# Side-chain replacements in a minibinder against a bacterial purine nucleoside phosphorylase

The target is a bacterial purine nucleoside phosphorylase, or possibly one domain of it: MRVSVSACLVGQKCRYDGNHCKRDILDTFLKEHEIIPVCPECLAGFSIPREPIEILDGKVITRSGKDVTSSLEKGVEKALSILKENKIEIVILKSRSPSCGVGFTYDGTFSGCLIQQDGMFARALKKNGFFILQVD

The starting design is a 67-residue minibinder: QKSLAELMRKRPGEESPEEREELRELFKEEFGLSEEEVDEKMEQKRQGYVTLTDRGLEIFLKEIMQQ

Backbone model:
């Protein structure tokens, strides 16, 4: 079984603020050769640390209002290519991220308000038929 | 009888009515969910994902590693 995970879930300090969201329950599973961490925002060339991003009216914006949609789309395409090359069957995503979040993501006001919408990577994964698990 | 992991991995619309009922029972039994919580999981699955707690993820991963 080939599995990909949001890189922050396995301890990579790739979040916008330089933190991670490590999940210790993955440690035993990580000893398998089949886990591939990905971070679409890092693959897009975004710095660490960086401004947070949210989705507003179909566009990805920074807190200062810069439109980074095209940049994130390129990172998502790179992440998708990695998953296809490695024949990934299961993707485990961090919740609420504008890239990885599925079901609910922030509404573009940078105020902690969630609405029903998928992140950019989650949308690409659904379109390509990947099985998605989400961890809060 | 198919496992929780096998049924969860089926794409939206691919499961039979019998498989859908099996999946509902397995969500209750394996994850300890109420009927309302199972309804939520079934709707998530229809939309192409499932949200799990750390415990639920551990249960799922142990199952796929033991096949």
């Amino acid at each position: 079984m080939r599995v990909s995970v949001s890189a922050c879930l396995v301890g990579q300090k790739c979040r916008y603020d330089g933190n991670h969201c490590k999940r210790d329950i993955l440690d035993t599973f990580l000893k398998e050769h089949e886990i591939i961490p990905v971070c679409p925002e890092c693959l897009a060339g975004f710095s660490i640390p960086r401004e947070p991003i949210e989705i507003l009216d179909g566009k990805v914006i920074t807190r200062s209002g810069k439109d980074v949609t095209s940049s994130l789309e390129k990172g998502v395409e790179k992440a998708l290519s990695i998953l296809k090359e490695n024949k990934i069957e299961i993707v485990i995503l961090k919740s609420r991220s504008p890239s990885c979040g599925v079901g609910f993501t922030y509404d573009g006001t940078f105020s902690g308000c969630l609405i029903q919408q998928d992140g950019m990577f989650a949308r690409a994964l659904k379109k390509n038929g990947f099985f998605i698990l989400q961890v809060d | 009888q198919k496992s929780l992991a096998e049924l969860m991995r089926k794409r939206p619309g691919e499961e039979s009515p019998e498989e859908r009922e099996e999946l509902r029972e397995l969500f209750k039994e394996e994850f300890g969910l109420s009927e309302e919580e199972v309804d939520e999981k079934m709707e998530q699955k229809r939309q192409g994902y499932v949200t799990l707690t750390d415990r639920g993820l551990e249960i799922f991963l142990k199952e796929i590693m033991q096949q």

The site comprises the target strand running from Phe131 to Val135 and an adjoining nonpolar surface that includes Met1, Ile25, Phe29, Ile90 and Ile92. Binder residues 50 to 52 pair with that strand, the binder's fourth helix covers the nonpolar surface, and its first helix approaches target Met1 and Phe131.

Every structure and binding outcome described here is computed, not measured. Each mutant is made from, and compared with, the best design so far, called the parent.

## 1. p.Leu57Lys

Against the parent, p.Leu57Lys is predicted to leave a far poorer binder. Leu57, in the fourth helix, rests on target Ile25, Ile92 and Val135, whereas lysine retains only Ile25. The salt bridge from binder Asp54 to target Arg23 also disappears, as do binder Arg9's contacts with target Met1 and Phe131. This nonpolar patch probably offers no compensation for burying a charge.

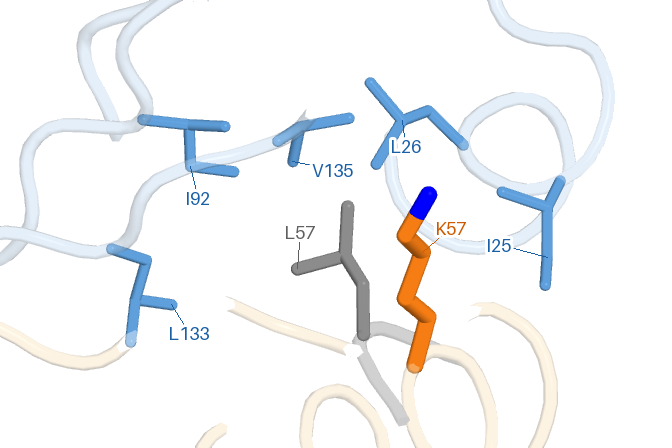
Close-up of p.Leu57Lys near target Ile25, Ile92 and Val135, with the old side chain gray, the new one orange and target residues blue. The close-ups each come from a single predicted structure, whose polar contacts are dashed; the text follows the consensus of the predictions, so the two can differ.

## 2. p.Gln47Lys/p.Tyr49Thr/p.Leu57Met

This combination is a large predicted loss for binding. In the parent, Gln47 makes a backbone hydrogen bond to target Lys126, Tyr49 lies against target Val102, Gly103 and Ile132, and Leu57 fills its nonpolar patch. The mutant cannot be placed reliably on the target. Removing the aromatic ring or bringing lysine near lysine could contribute, but the effects cannot be separated.

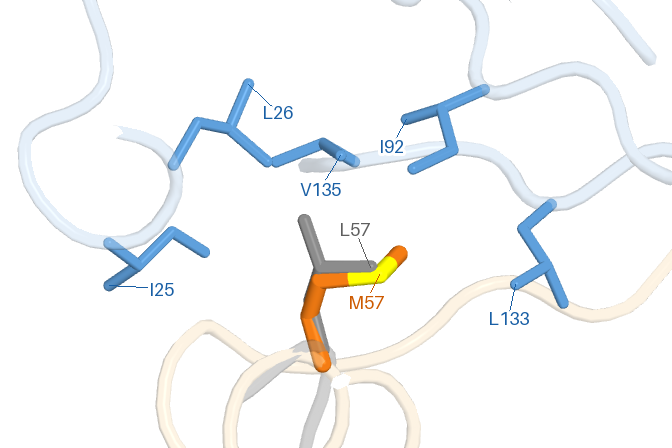
Close-up of p.Leu57Met with target Ile25, Ile92 and Val135.

## 3. p.Met8Glu/p.Arg11Met/p.Phe60Trp

With these three replacements, the modelled hold on the target is much looser. Met8, in the first helix, leans on target Phe131, which glutamate only grazes. Loop residue 11 remains marginal, and Trp60 meets the same target residues as Phe60: Ile90, Phe131 and Leu133. Binder Arg9 loses its salt bridge to target Glu89. The new charge beside a nonpolar ring and the extra bulk at position 60 are both plausible causes.

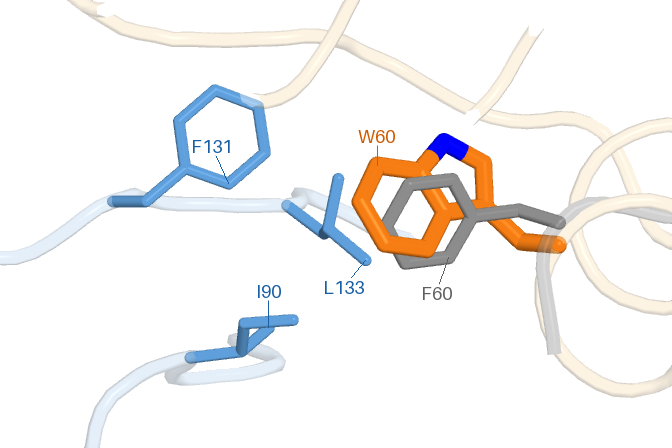
Close-up of p.Phe60Trp with target Ile90, Phe131 and Leu133.

## 4. p.Arg9His/p.Leu57Ile/p.Ile64Leu

This mutant is expected to show weaker binding than the parent. His9 gives up the salt bridge to target Glu89 and gains target Ile90. In the fourth helix, Ile57 adds target Leu133 to the leucine's partners, while Leu64 exchanges target Phe29 for Ile90. The contacts do not readily explain the decline, although isoleucine at 57, branched close to the backbone, may suit the helix less well.

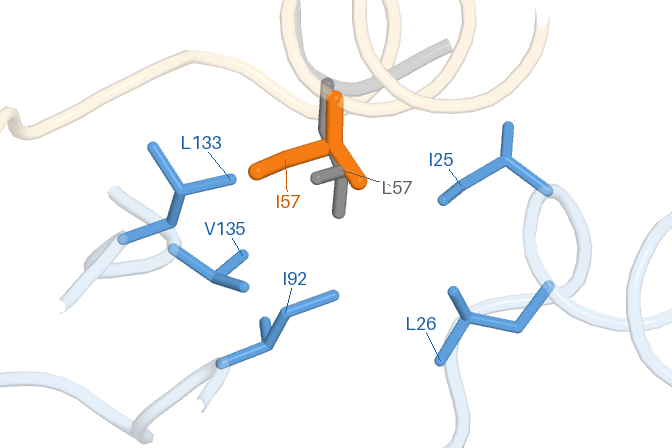
Close-up of p.Leu57Ile with target Ile25, Ile92, Leu133 and Val135.

## 5. p.Tyr49Trp

With p.Tyr49Trp, predicted binding is down relative to the parent. The larger ring keeps target Val102, Gly103 and Ile132 and reaches Lys126, and binder Gly48 gains a backbone hydrogen bond to target Ile132. However, binder Gln47 loses its bond to target Lys126, and binder Phe60 leaves target Phe131. Accommodating tryptophan in this loop seems to cost more than the added contacts return.

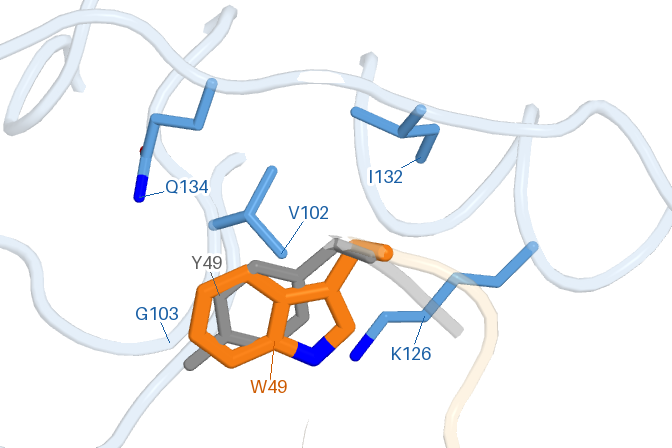
Close-up of p.Tyr49Trp with target Val102, Gly103, Lys126 and Ile132.

## 6. p.Tyr49Asp/p.Glu58Asp/p.Leu61Tyr

These replacements likely make a far poorer binder than the parent, and no dependable binding arrangement emerges. Aspartate puts a short, charged group where Tyr49 covers largely nonpolar surface. The other two shorten Glu58, which rests on target Ile25, and enlarge Leu61, which rests on target Phe29. Any of the three could be responsible.

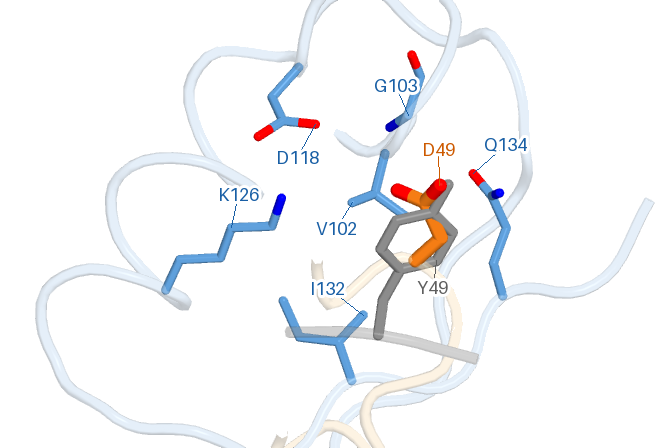
Close-up of p.Tyr49Asp, laid onto the parent's pose, with target Val102, Gly103, Asp118 and Ile132.

## 7. p.Gly48Asn/p.Val50Asp/p.Glu58Phe

Against the parent, this set is predicted to leave a much weaker binder, whose position on the target is uncertain. Loop residue Gly48 has little target contact but may allow a turn into the strand. Val50 forms backbone hydrogen bonds with target Ile132 and Gln134, and aspartate is generally a poor strand former. Phe58 adds bulk beside target Ile25. None of these effects is isolated.

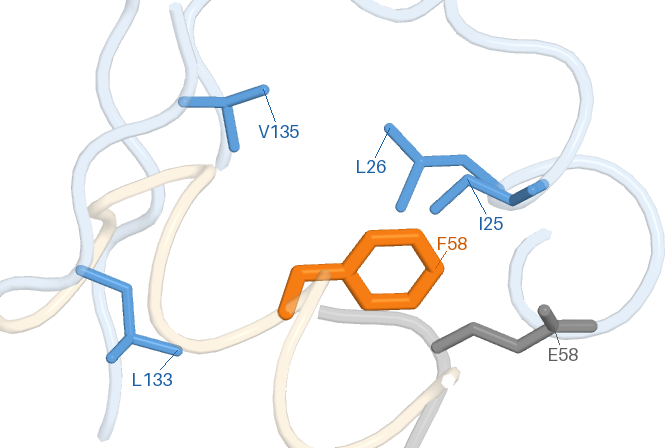
Close-up of p.Glu58Phe, laid onto the parent's pose, with target Ile25, Leu26, Leu133 and Val135.

## 8. p.Leu61Val

The replacement p.Leu61Val is a predicted loss for binding. Valine keeps the leucine's contact with target Phe29 and adds Ile25, but binder Leu57 loses target Ile92 and binder Phe60 loses target Phe131. The shorter, β-branched side chain may reseat the fourth helix at its neighbours' expense.

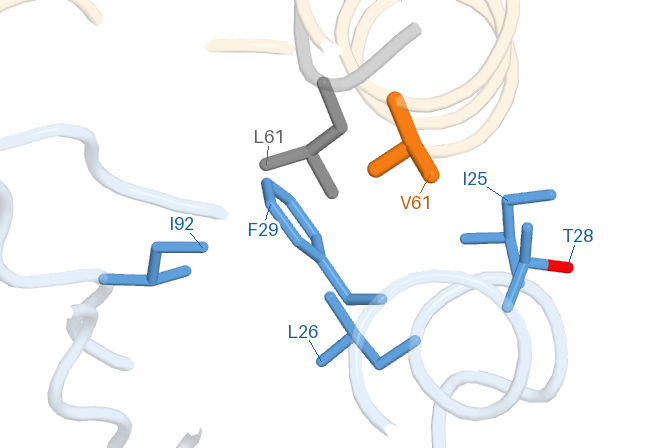
Close-up of p.Leu61Val with target Ile25, Phe29 and Ile92.

## 9. p.Arg11Glu

After p.Arg11Glu, the computed hold on the target is neither appreciably tighter nor looser, and the parent is retained. Both side chains merely brush target Gly129. Tolerance of a charge reversal suggests that this loop position lies outside the working interface.

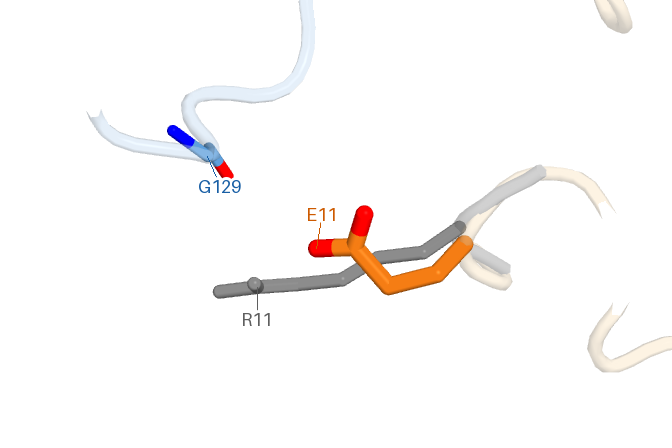
Close-up of p.Arg11Glu with target Gly129.

## 10. p.Met8Leu/p.Arg9His/p.Leu61Gln

This mutant will presumably bind far more weakly than the parent. Leu8 still meets target Phe131, but His9 abandons target Met1 and Phe131, and a hydrogen bond to the backbone of target Glu89 takes the place of the salt bridge. Gln61 stays against target Phe29, while binder Leu57, Phe60 and Met65 lose target Ile92, Phe131 and Phe29, respectively. A polar amide amid this nonpolar surface may share the blame with the altered first helix.

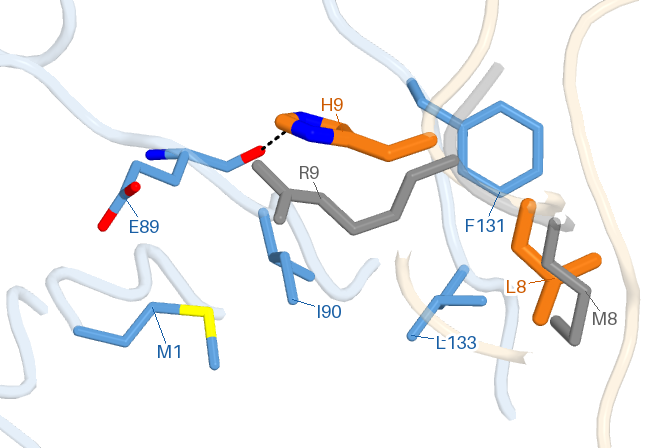
Close-up of p.Arg9His and p.Met8Leu with target Met1, Glu89, Ile90 and Phe131.

## 11. p.Met8Phe/p.Val50Asn/p.Glu58Trp

Here, predicted binding is sharply down from the parent. Phe8 keeps target Phe131, Asn50 preserves the strand's backbone bonds, and Trp58 adds target Phe29 to Ile25. The only contact lost is between binder Arg9 and target Phe131, which hardly explains so large a decline. Asparagine's low strand propensity or crowding by the new rings may matter.

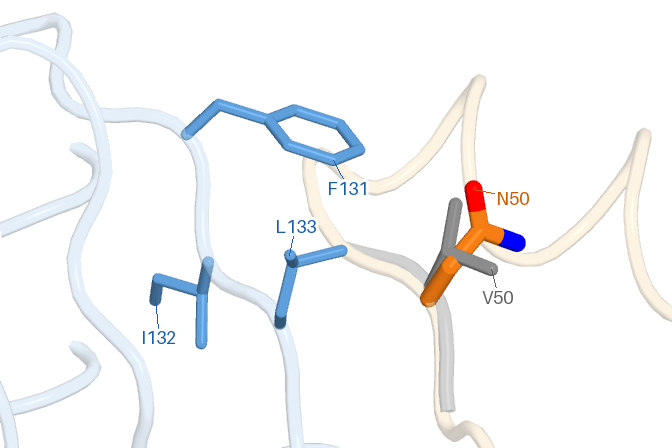
Close-up of p.Val50Asn with target Phe131, Ile132 and Leu133.

## 12. p.Arg9Trp/p.Leu52Phe/p.Leu57Tyr

These replacements likely give a much poorer binder than the parent, and the modelled complex is too uncertain to interpret. All three introduce rings at occupied sites: Arg9 lies against target Met1 and Phe131, strand residue Leu52 against target Leu133, and Leu57 against target Ile25, Ile92 and Val135. Overcrowding is a reasonable inference, though its location is unknown.

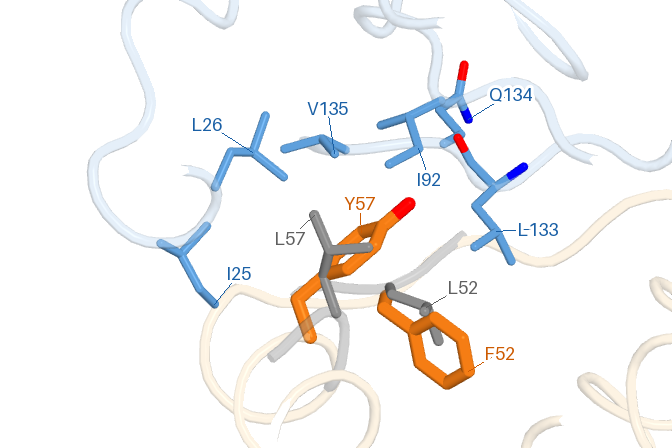
Close-up of p.Leu57Tyr and p.Leu52Phe with target Ile25, Ile92, Leu133 and Val135.

## 13. p.Arg9Met

Against the parent, p.Arg9Met is predicted to leave a better binder. Methionine forfeits the salt bridge to target Glu89, keeps target Met1 and Phe131, and adds Ile90. Binder Asp54 also gains contact with target Ile25. A flexible, uncharged chain apparently suits this nonpolar corner well enough to outweigh the lost ion pair. This mutant becomes the parent.

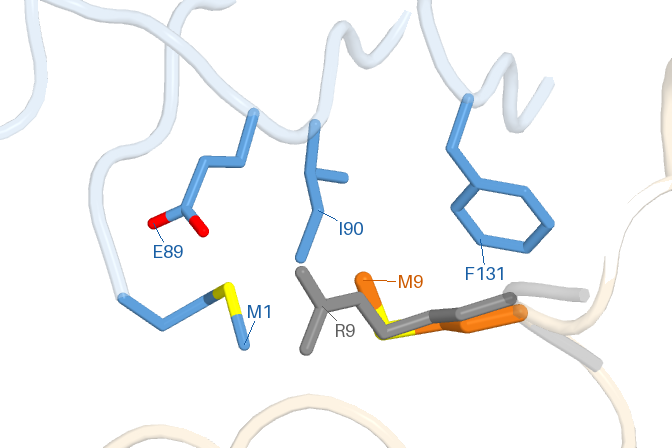
Close-up of p.Arg9Met with target Met1, Glu89, Ile90 and Phe131.

## 14. p.Tyr49Phe/p.Asp54Ser/p.Leu61Ile

This combination is a large loss for predicted binding. Phe49, lacking the hydroxyl, no longer reaches target Gly103. Ser54, in the fourth helix, loses both the salt bridge to target Arg23 and the contact with Ile25. Ile61 keeps target Phe29 but trades Ile92 for Ile25 and Leu26, and binder Met65 leaves target Val3 and His33. Each replacement looks conservative or small, yet each removes an interaction, so the cost may be shared.

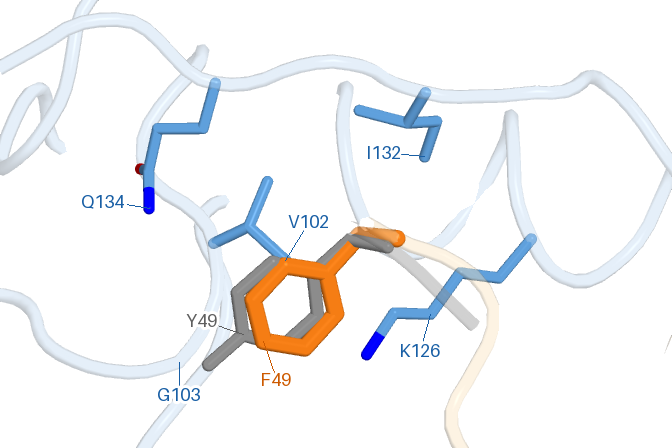
Close-up of p.Tyr49Phe with target Val102, Gly103 and Ile132.

## 15. p.Met65Ala

With p.Met65Ala, the modelled hold on the target is about as tight as before, so the parent stands. Near the end of the fourth helix, the parent's Met65 touches target Val3, Phe29, His33 and Ile35 and makes a backbone hydrogen bond to His33. Alanine keeps only Phe29, which binder Ile64 now also meets. The methionine's contacts, though extensive, appear to contribute little.

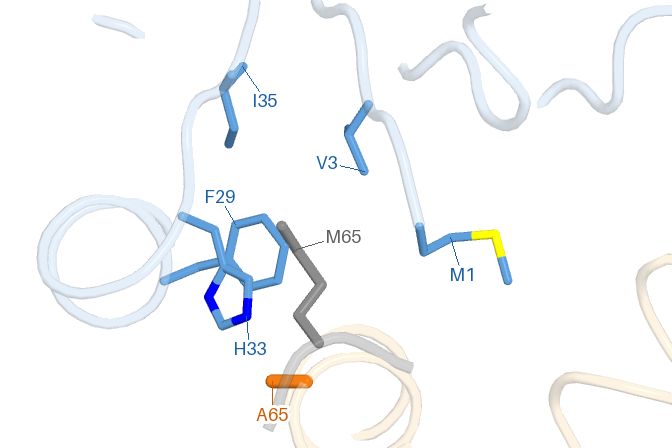
Close-up of p.Met65Ala with target Val3, Phe29, His33 and Ile35.

## 16. p.Lys41Arg/p.Val50Phe/p.Gln66Glu

This mutant is expected to show stronger binding than the parent. Position 41, in the third helix, has no lasting target contact with either side chain. Phe50 preserves the backbone bonds to target Ile132 and Gln134 and lays its ring against Phe131 and Leu133. Glu66 settles on target Phe29, which glutamine only skims, while binder Thr51 loses some contact with target Gln134. The added aromatic coverage is an attractive explanation, but it is not tested alone. All three replacements pass into the new parent.

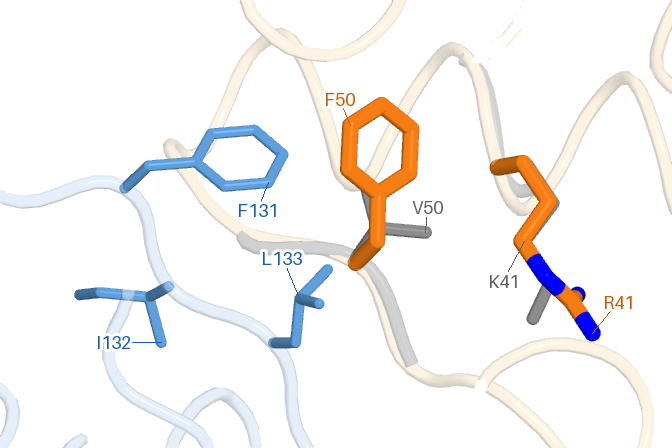
Close-up of p.Val50Phe and p.Lys41Arg with target Phe131, Ile132 and Leu133.

## 17. p.Met65Leu

With p.Met65Leu, predicted binding is essentially flat, and the replacement is not carried forward. Leucine keeps target His33 and exchanges Val3 and Ile35 for Phe29. Together with the alanine mutant, this suggests that the target is fairly indifferent to side-chain size here.

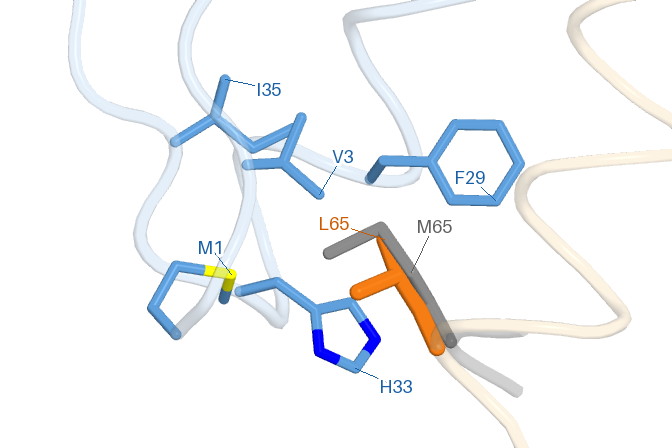
Close-up of p.Met65Leu with target Val3, Phe29, His33 and Ile35.

## 18. p.Glu6Ala/p.Leu52Val/p.Ile64Ala

This mutant is likely on par with the parent, which is kept. Position 6, in the first helix, stays clear of the target. Val52 maintains the leucine's contact with target Leu133 and its backbone bond to Gln134, whereas Ala64 largely withdraws from target Met1 and Ile90. Binder Thr51 loses its hydrogen bond to target Gln134, and binder Leu57 loses target Val135. These interactions seem dispensable, unless the replacements offset one another.

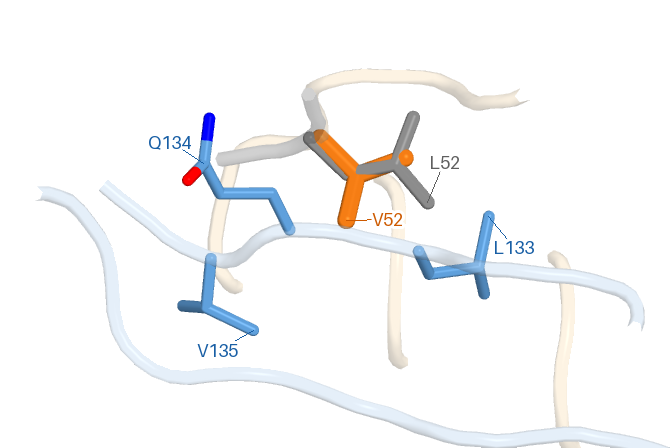
Close-up of p.Leu52Val with target Leu133, Gln134 and Val135.

## The resulting design and the target's preferences

The best design carries p.Arg9Met/p.Lys41Arg/p.Val50Phe/p.Gln66Glu. It is predicted, with a confidently modelled interface, to bind far better than the starting design.

Its sequence is: QKSLAELMMKRPGEESPEEREELRELFKEEFGLSEEEVDERMEQKRQGYFTLTDRGLEIFLKEIMEQ

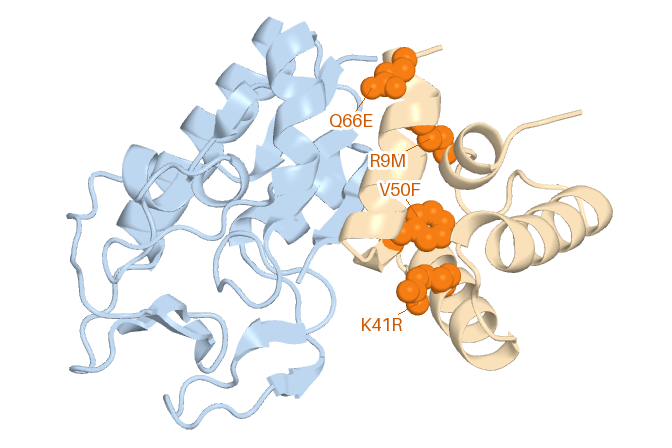
The whole final complex, with the target pale blue, the binder pale orange and side chains that differ from the start shown as orange spheres.

The predictions favor a binder that pairs its backbone with target Ile132 and Gln134, through positions 50 and 52, and surrounds that pairing with well-fitted nonpolar side chains. Around target Met1, Ile90, Phe131 and Leu133, the preferred set is methionine at 8 and 9 and phenylalanine at 50 and 60, although only Met9 is supported by a single replacement. Leucine is favored at 57, against target Ile25, Ile92 and Val135, and at 61, against target Phe29 and Ile92. Tyrosine suits position 49, over target Val102, Gly103 and Ile132. Asp54 seems worth keeping opposite target Arg23.

The predictions disfavor lysine at 57, valine at 61 and tryptophan at 49. With less certainty, because they occur only in combinations, they also argue against polar residues at 8, 50 and 61 and against crowding 9, 52, 57, 58 or 60 with larger rings. Positions 11 and 65, and probably 6 and 64, allow more freedom, and valine appears acceptable at 52. Added contacts alone do not ensure better predicted binding: a new side chain should match the local surface without displacing its neighbours.